Designing an antibody against a cupin domain

The target is a cupin type-2 domain-containing protein from unclassified Candidatus Rokubacteria, possibly just one domain of it. The site consists of several strands and adjoining loops, with hydrophobic and charged side chains close together.

Target sequence: MKGVDIKVMSTIELAPDMPGHQLRIRTITFEPGGKVGVHSHKDRPAFAYIREGMLTELRDGGYVKQYKPGDVLTESRDVTHSAENRGKSKLVIVGVDVIKKP

Starting antibody Fv: VH: EVQLVESGGGLVQPGGSLRLSCAASGFTISNKAMSWVRQAPGKGLEWVSLIQKNGNTIYADSVKGRFIISRDNSKNTLYLQMNSLRAEDTAVYYCARLKLPYYFDVWGQGTTVTVSS VL: DIQLTQSPSFLSASVGDRVTITCRASQGGTLDVAWYQQKPGKAPKLLIYGNDKLASGVPSRFSGSGSGTEFKLTISSLQPEDFATYYCQQFDLRSRTTFGQGTRLEIK

Predicted starting complex, target first:
Amino acid sequence: MKGVDIKVMSTIELAPDMPGHQLRIRTITFEPGGKVGVHSHKDRPAFAYIREGMLTELRDGGYVKQYKPGDVLTESRDVTHSAENRGKSKLVIVGVDVIKKP
Amino acid sequence: EVQLVESGGGLVQPGGSLRLSCAASGFTISNKAMSWVRQAPGKGLEWVSLIQKNGNTIYADSVKGRFIISRDNSKNTLYLQMNSLRAEDTAVYYCARLKLPYYFDVWGQGTTVTVSS
Amino acid sequence: DIQLTQSPSFLSASVGDRVTITCRASQGGTLDVAWYQQKPGKAPKLLIYGNDKLASGVPSRFSGSGSGTEFKLTISSLQPEDFATYYCQQFDLRSRTTFGQGTRLEIK
């Protein structure tokens, strides 16, 4: 990841219903030109809320999509994508995901 | 092994039609975006068309309204229907697989279309 | 559409030389570029993707760099088999692809 800062804000333990898993909320800040490379959400379903700036998503299947403040990316288990800040100001995302504990 | 094999090229008169095929092996064509790219004799690469995973199609302005990209998922085959052919459509036609972050990782060897009186 | 302009269009160089080909985009941003090698009578072959990532099986003498509107392909020590035409390529927000006009590299 280049030009991307991630701050874990909080987690919720999902035991006993989903042992070994947490619900996690993060702030993800992209400087201009920042990007997260190609990755899959197969094992990490997520939502990403655009708080500030514009996100460009390259989603597997030949799609390119832009998201503005107030928009939500739905990152279901079948999503493989990359995310970029192609703008000139910072991009701030609030991400919520289900993760397997380290 | 992933392969793309084009066929259906040939000699055709201006105003005629021709359908190109691209047989895919080693992957499921409906899971990927696919493109046709052409190259006129002695010239550079020119993108022709894209079919997205969801079936939506996008065309270069030079072929829009005349060419139709499609696929048959049961045959794992991509098609390019070329109508109202013109001399400037003469080229080697390649099919290519689009991969993130949006480059063509697999190309066929091409099929030659010649549009001439 | 994003126009890609390569420079030079033609290059003659000796074995062992360091060669750089430039690709300039008509619009700015974080647009990633891919580079292809094409030999006469053959399909294009991927060299570089994502601006700077080396494709599998490509010799390490090939490298890519750049950001914004200027991108470069570098061959650090030219070999006889590197005689070819090189193309840069981008994919835009409208899901349209464009290629540079090509750079023909001849070995002295």
């Amino acid at each position: 990841m280049k030009g991307v800062d991630i701050k874990v804000m909080s987690t919720i333990e999902l035991a006993p219903d989903m042992p070994g898993h947490q619900l996690r909320i993060r702030t993800i800040t992209f400087e201009p030109g920042g990007k997260v490379g190609v990755h899959s959400h197969k094992d990490r379903p997520a939502f990403a809320y655009i708080r500030e700036g514009m996100l460009t998503e390259l989603r597997d299947g030949g799609y390119v999509k832009q998201y503005k403040p107030g928009d939500v990316l739905t990152e279901s288990r079948d999503v493989t994508h990359s995310a970029e800040n192609r703008g000139k100001s910072k991009l701030v995302i609030v991400g919520v995901d289900v993760i397997k504990k380290p | 092994e992933v392969q793309l094999v084009e066929s259906g090229g040939g000699l055709v008169q201006p105003g005629g039609s021709l359908r190109l095929s691209c047989a895919a092996s080693g992957f499921t064509i409906s899971n990927k975006a696919m493109s046709w790219v052409r190259q006129a004799p002695g010239k550079g690469l020119e993108w022709v068309s894209l079919i997205q995973k969801n079936g939506n199609t996008i065309y270069a302005d030079s072929v829009k309204g005349r060419f139709i990209i499609s696929r048959d998922n049961s045959k794992n085959t991509l098609y390019l229907q070329m109508n109202s052919l013109r001399a400037e459509d003469t080229a080697v036609y390649y099919c290519a697989r689009l991969k993130l972050p949006y480059y063509f990782d697999v190309w066929g060897q091409g099929t030659t279309v010649t549009v001439s009186s | 559409d994003i126009q890609l302009t390569q420079s030079p269009s033609f290059l003659s160089a000796s074995v062992g030389d360091r060669v750089t080909i430039t690709c300039r985009a008509s619009q700015g941003g974080t647009l990633d570029v891919a580079w292809y090698q094409q030999k006469p009578g053959k399909a294009p072959k991927l060299l570089i993707y994502g601006n700077d990532k080396l494709a599998s099986g490509v010799p390490s003498r090939f490298s890519g760099s750049g950001s914004g509107t200027e991108f470069k392909l570098t061959i650090s020590s030219l070999q006889p088999e590197d005689f070819a035409t090189y193309y840069c390529q981008q994919f835009d927000l409208r899901s349209r692809t464009t290629f540079g006009q090509g750079t023909r590299l001849e070995i002295k």

All structures and binding outcomes here come from computation, not experiment. Numbering runs sequentially along each chain. Each design is compared with its parent, the best design so far.

Is light-chain G29→Y/N51→D/L93→I worth synthesizing for tighter predicted binding? G29 grazes target R86, N51 grazes target K35, and L93 lies loosely against target T56, V64, Q66 and R86. Likely yes: predicted binding improves, and this becomes the parent. Y29 packs against target P32, G33, R86 and K88, D51 forms a salt bridge with K35, and I93 rests on V64 and Q66. Added surface and charge pairing plausibly help, though no one mutation can be credited.

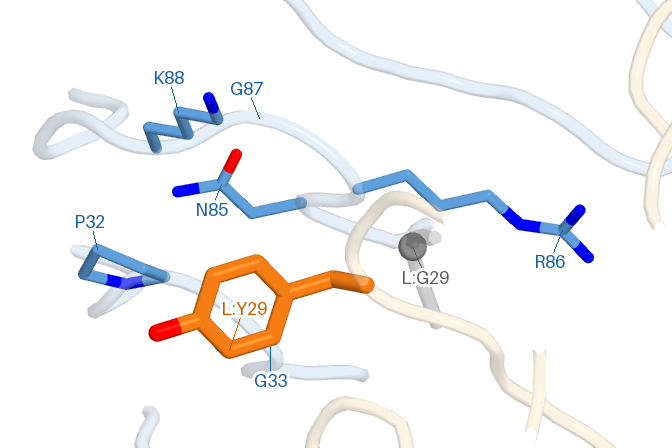
Light-chain G29→Y near target P32, G33, R86 and K88, with old side chains gray, new ones orange and target residues blue. Throughout, dashed lines are the polar contacts of just the one model drawn; only those that persist from model to model count as bonds in the text.

What does heavy-chain L50→G do to computed affinity? L50 only brushes target G62. Predicted affinity falls sharply. G50 makes no lasting contact, but so small a loss hardly explains the result. The leucine may support neighboring binding loops.

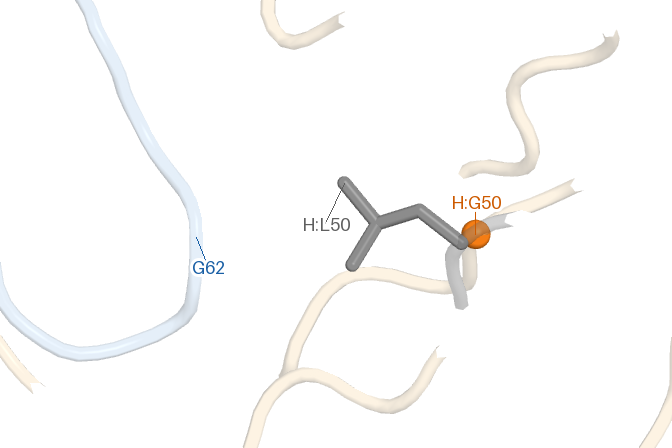
Heavy-chain L50→G beside target G62.

Is heavy-chain L98→I with light-chain D51→N/F91→L/D92→E predicted to bind more tightly than the parent? L98 skims target G62, and D51 pairs with target K35. F91 packs on target V64 and hydrogen-bonds through its backbone to R86, while D92 grazes both. No, predicted binding is far weaker, with no reliable docked structure. Losing the salt bridge and aromatic ring may contribute.

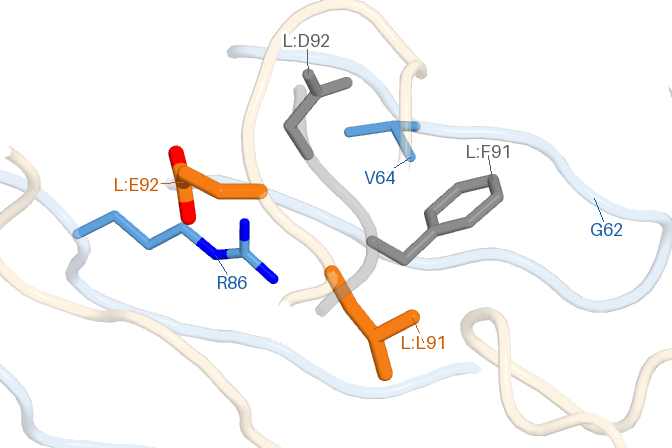
Light-chain F91→L/D92→E, overlaid on the parent's pose, near target G62, V64 and R86.

Is heavy-chain L50→I/L100→F with light-chain I93→A/S95→N worth making? L100 nestles among target V38, L58, R59, D60, T80 and H81, and I93 lies on target V64 and Q66. L50 and S95 brush target G62, and S95 also V64. No, it is expected to bind much worse, and its placement is uncertain. Phenylalanine may crowd the leucine's niche while alanine gives up packing.

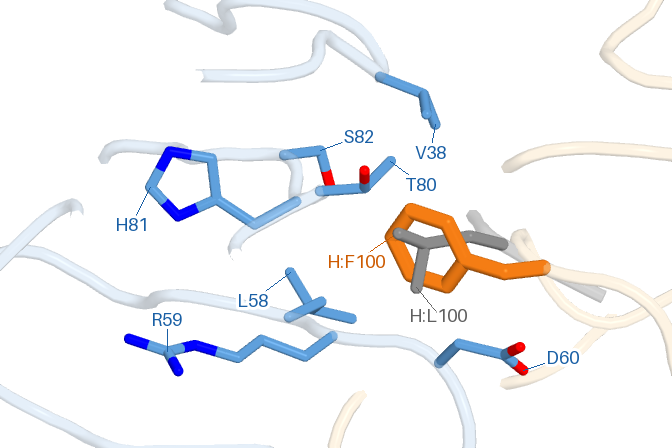
Heavy-chain L100→F among target V38, L58, D60 and H81.

How does heavy-chain A33→S with light-chain Y29→F/L31→D/D92→S affect predicted affinity? Y29 covers target P32, G33, R86 and K88, and L31 packs on target G33, E84 and R86. A33 grazes target G61 and G62, and D92 grazes V64 and R86. Computed affinity drops steeply, leaving no dependable pose. One possible cause is repulsion between the new D31 and target E84.

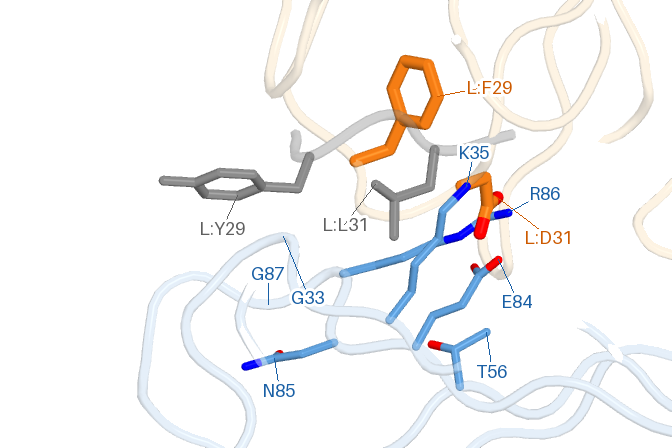
Light-chain Y29→F/L31→D, overlaid on the parent's pose, near target G33, E84 and R86.

Is heavy-chain Y102→F expected to tighten binding? Y102 packs on target L58, G62, Y63 and V64 and hydrogen-bonds to the backbone of R59, G62 and Y63. Yes, predicted binding is tighter, making this the parent. F102 keeps the packing and adds target R59, without the hydrogen bonds. Those bonds may not repay the cost of stripping water from a hydroxyl.

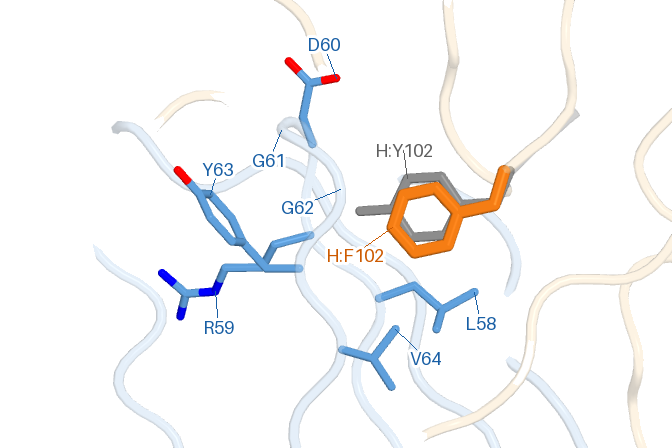
Heavy-chain Y102→F against target L58, R59, G62, Y63 and V64.

Would heavy-chain P101→F be worth synthesizing? P101 rests on target V38. No, it is predicted to bind far worse. F101 reaches target V38, L58 and R59, and light-chain F91 gains contact with L58, but heavy-chain L100 loses it. Proline probably holds the loop in a shape that extra contacts cannot replace.

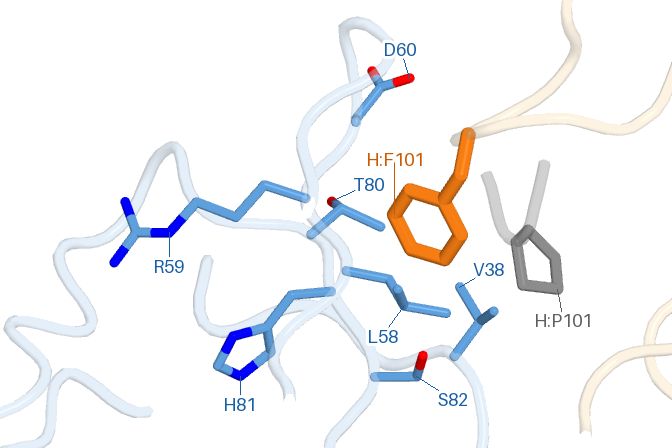
Heavy-chain P101→F near target V38, L58 and R59, with the parent overlaid on the new pose.

What happens to computed affinity with light-chain L31→F? In this parent's model, L31 only skims target R86. Predicted affinity declines. F31 packs against R86, so the contacts do not explain the loss, though a rigid ring may fit less well here.

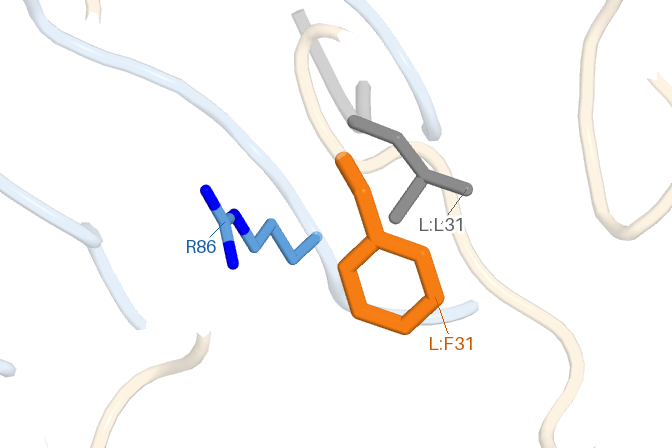
Light-chain L31→F beside target R86.

Is heavy-chain Q52→F/F102→K with light-chain Y29→I/T30→N predicted to bind more tightly? Q52 packs on target G62 and Y63 and hydrogen-bonds to the G62 backbone. F102 covers the target patch around L58 and V64, Y29 lies on target P32, G33 and R86, and T30 has no stable contact. No, modelled binding is much weaker, with no trustworthy pose. Burying lysine's charge in a hydrophobic patch is a likely contributor.

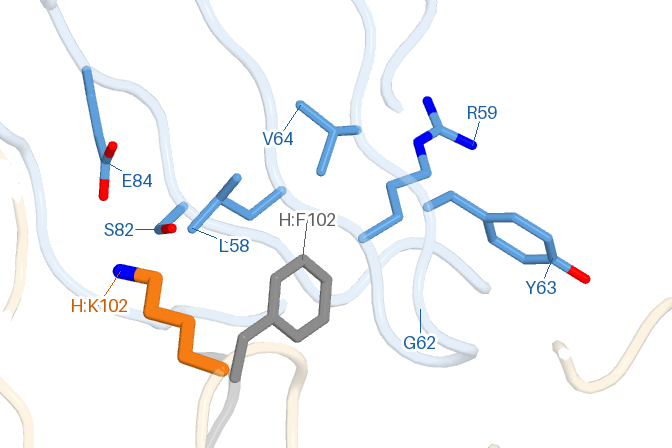
Heavy-chain F102→K, overlaid on the parent's pose, near target L58, Y63 and V64.

Is heavy-chain I29→V/Q52→L with light-chain S95→P/T97→S worth making? Q52 has its hydrogen bond and packing at target G62 and Y63, S95 grazes target G62 and V64, and I29 and T97 make no consistent contact. Likely yes: predicted binding strengthens, and this becomes the parent. L52 keeps the packing without the hydrogen bond, P95 settles on target V64, and V29 and S97 stay clear. Light-chain Y29 gains a backbone hydrogen bond to target R86, and heavy-chain K32 pairs with target D60, although a little packing is lost elsewhere. Nonpolar contact and a stiffer loop may both help.

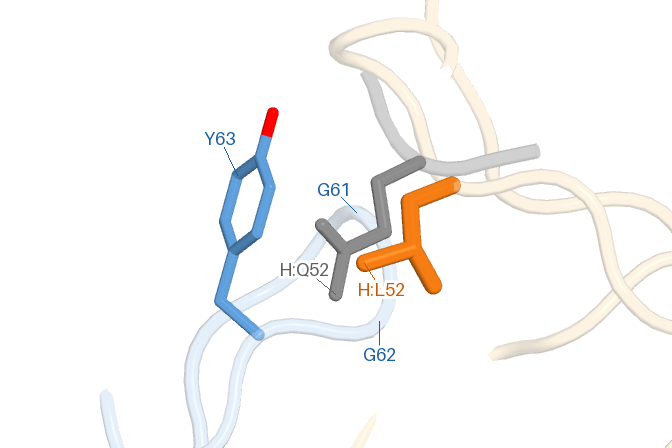
Heavy-chain Q52→L beside target G61, G62 and Y63.

What does heavy-chain F102→Y do to modelled affinity in this parent? F102 packs on target L58, G62, Y63 and V64. The mutation lowers predicted affinity. Y102 hydrogen-bonds to the backbone of target R59 and Y63, but packing on Y63 disappears, as does light-chain Y29's bond to target R86. In two backgrounds, then, the hydroxyl appears to cost more than it returns.

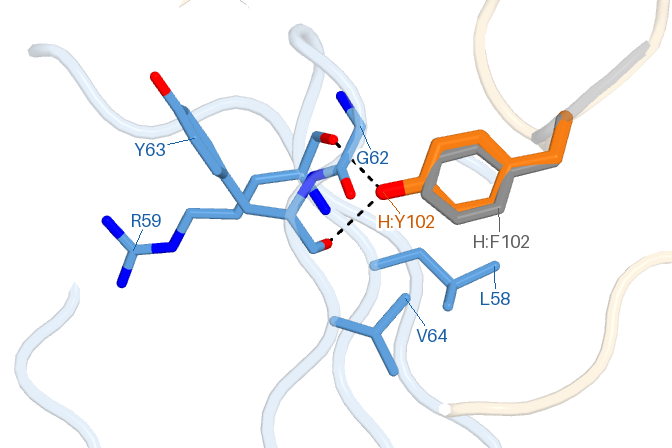
Heavy-chain F102→Y against target L58, R59, Y63 and V64.

Is heavy-chain K32→N/L100→Q with light-chain D51→R expected to bind more tightly than the parent? K32 and D51 form salt bridges with target D60 and K35 respectively, and L100 packs on target V38, L58, R59 and H81. No, predicted binding is far weaker, and no convincing complex emerges. Removing both bridges, placing arginine near a lysine and making a hydrophobic contact polar could all hurt.

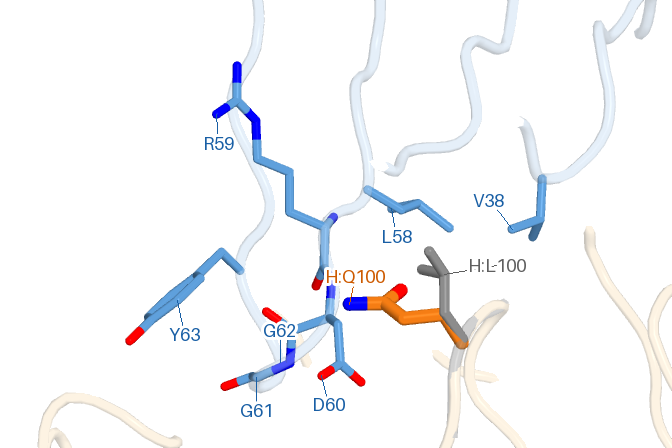
Heavy-chain L100→Q, overlaid on the parent's pose, near target V38, L58 and R59.

Is heavy-chain L52→Q with light-chain Y29→I/L31→Y/F91→L worth synthesizing? L52 lies on target G62 and Y63, Y29 on target P32, G33, R86 and G87, and L31 on target G33, E84 and R86. The backbones of Y29 and F91 hydrogen-bond to R86. No, it is expected to bind much worse. Q52 and Y31 keep their packing and add hydrogen bonds to the backbone of target G62 and N85, but I29 and L91 make only glancing contact. The looser hold around R86 probably outweighs those gains.

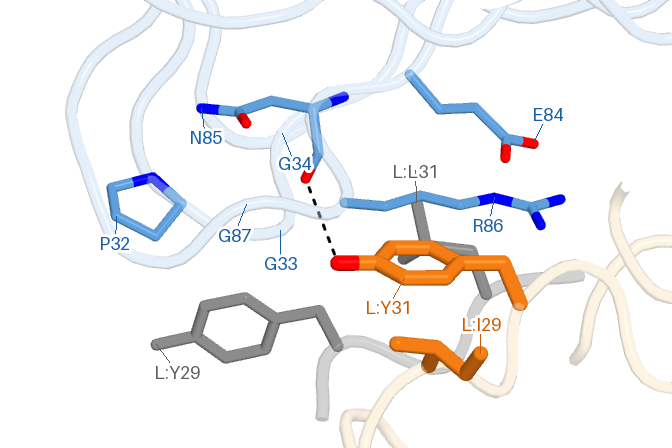
Light-chain Y29→I/L31→Y near target P32, G33, E84, N85 and R86.

How does heavy-chain K32→T/L98→G/F102→M with light-chain G50→D change predicted affinity? K32 pairs with target D60, L98 brushes target G62, F102 covers target L58, G62, Y63 and V64, and G50's backbone hydrogen-bonds to target K35. Computed affinity falls greatly, and the pose is unresolved. The lost salt bridge and ring are suspects, though neither is tested alone.

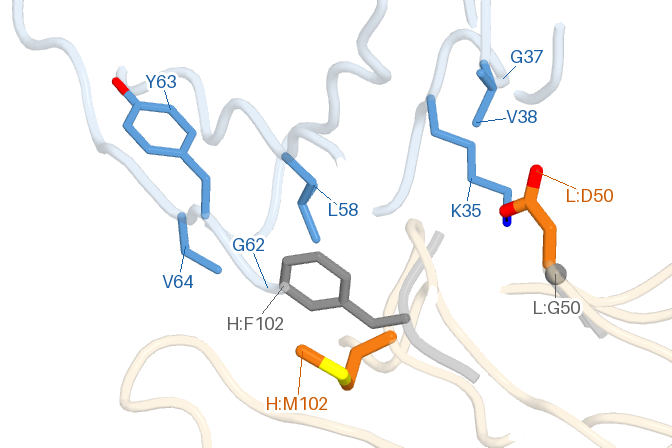
Heavy-chain F102→M and light-chain G50→D near target K35, L58, Y63 and V64.

Is heavy-chain K53→F with light-chain L31→I/D32→N predicted to bind more tightly? K53 packs on target G61 and Y63, with a backbone hydrogen bond to G61. L31 touches target G33, E84 and R86, while D32 forms salt bridges with K35 and R86 but sits near the like-charged E84. No, predicted binding is about the same, so the parent stays. F53 and I31 keep the old contacts, I31 adds target K35, and N32 hydrogen-bonds to K35 and E84. Relieved repulsion may offset the lost bridges.

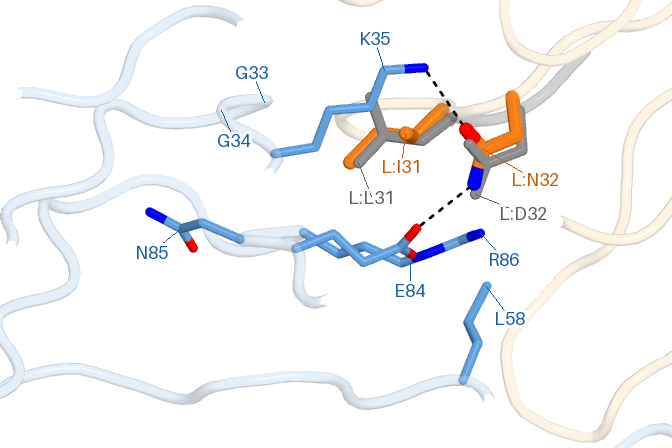
Light-chain L31→I/D32→N near target G33, K35, E84 and R86.

The best design carries heavy-chain I29→V/Q52→L/Y102→F and light-chain G29→Y/N51→D/L93→I/S95→P/T97→S. It is predicted to bind far better than the starting antibody, with a confidently modelled interface.

Final sequence: VH: EVQLVESGGGLVQPGGSLRLSCAASGFTVSNKAMSWVRQAPGKGLEWVSLILKNGNTIYADSVKGRFIISRDNSKNTLYLQMNSLRAEDTAVYYCARLKLPFYFDVWGQGTTVTVSS VL: DIQLTQSPSFLSASVGDRVTITCRASQGYTLDVAWYQQKPGKAPKLLIYGDDKLASGVPSRFSGSGSGTEFKLTISSLQPEDFATYYCQQFDIRPRSTFGQGTRLEIK

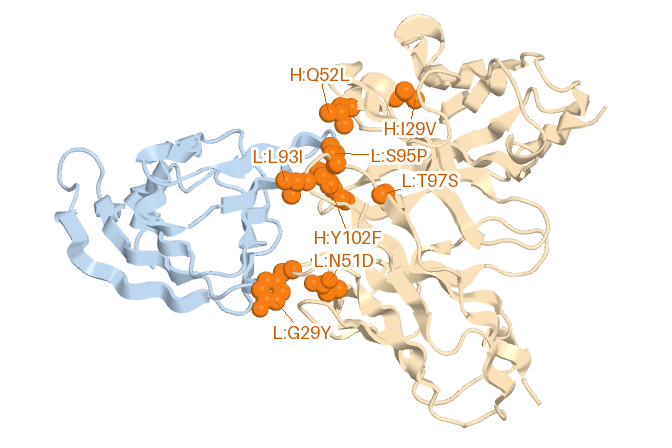
The final complex, with the target pale blue, the antibody pale orange and side chains that differ from the start as orange spheres.

The predictions favor nonpolar cover for target V38, L58, Y63 and V64. Single mutations give the firmest lessons: heavy-chain F102 over tyrosine, P101 over phenylalanine and L50 over glycine, and light-chain L31 over phenylalanine. Grouped mutations more tentatively support heavy-chain L52 and L100, light-chain I93 and P95, and aromatic light-chain Y29 and F91 near target R86. They also favor opposite charges, with heavy-chain K32 facing target D60 and light-chain D51 facing target K35. Heavy-chain 53 and light-chain 32 appear more tolerant.

The predictions argue against burying polar groups in the hydrophobic patch, removing side chains that may shape the loops, and adding bulk merely to gain contacts.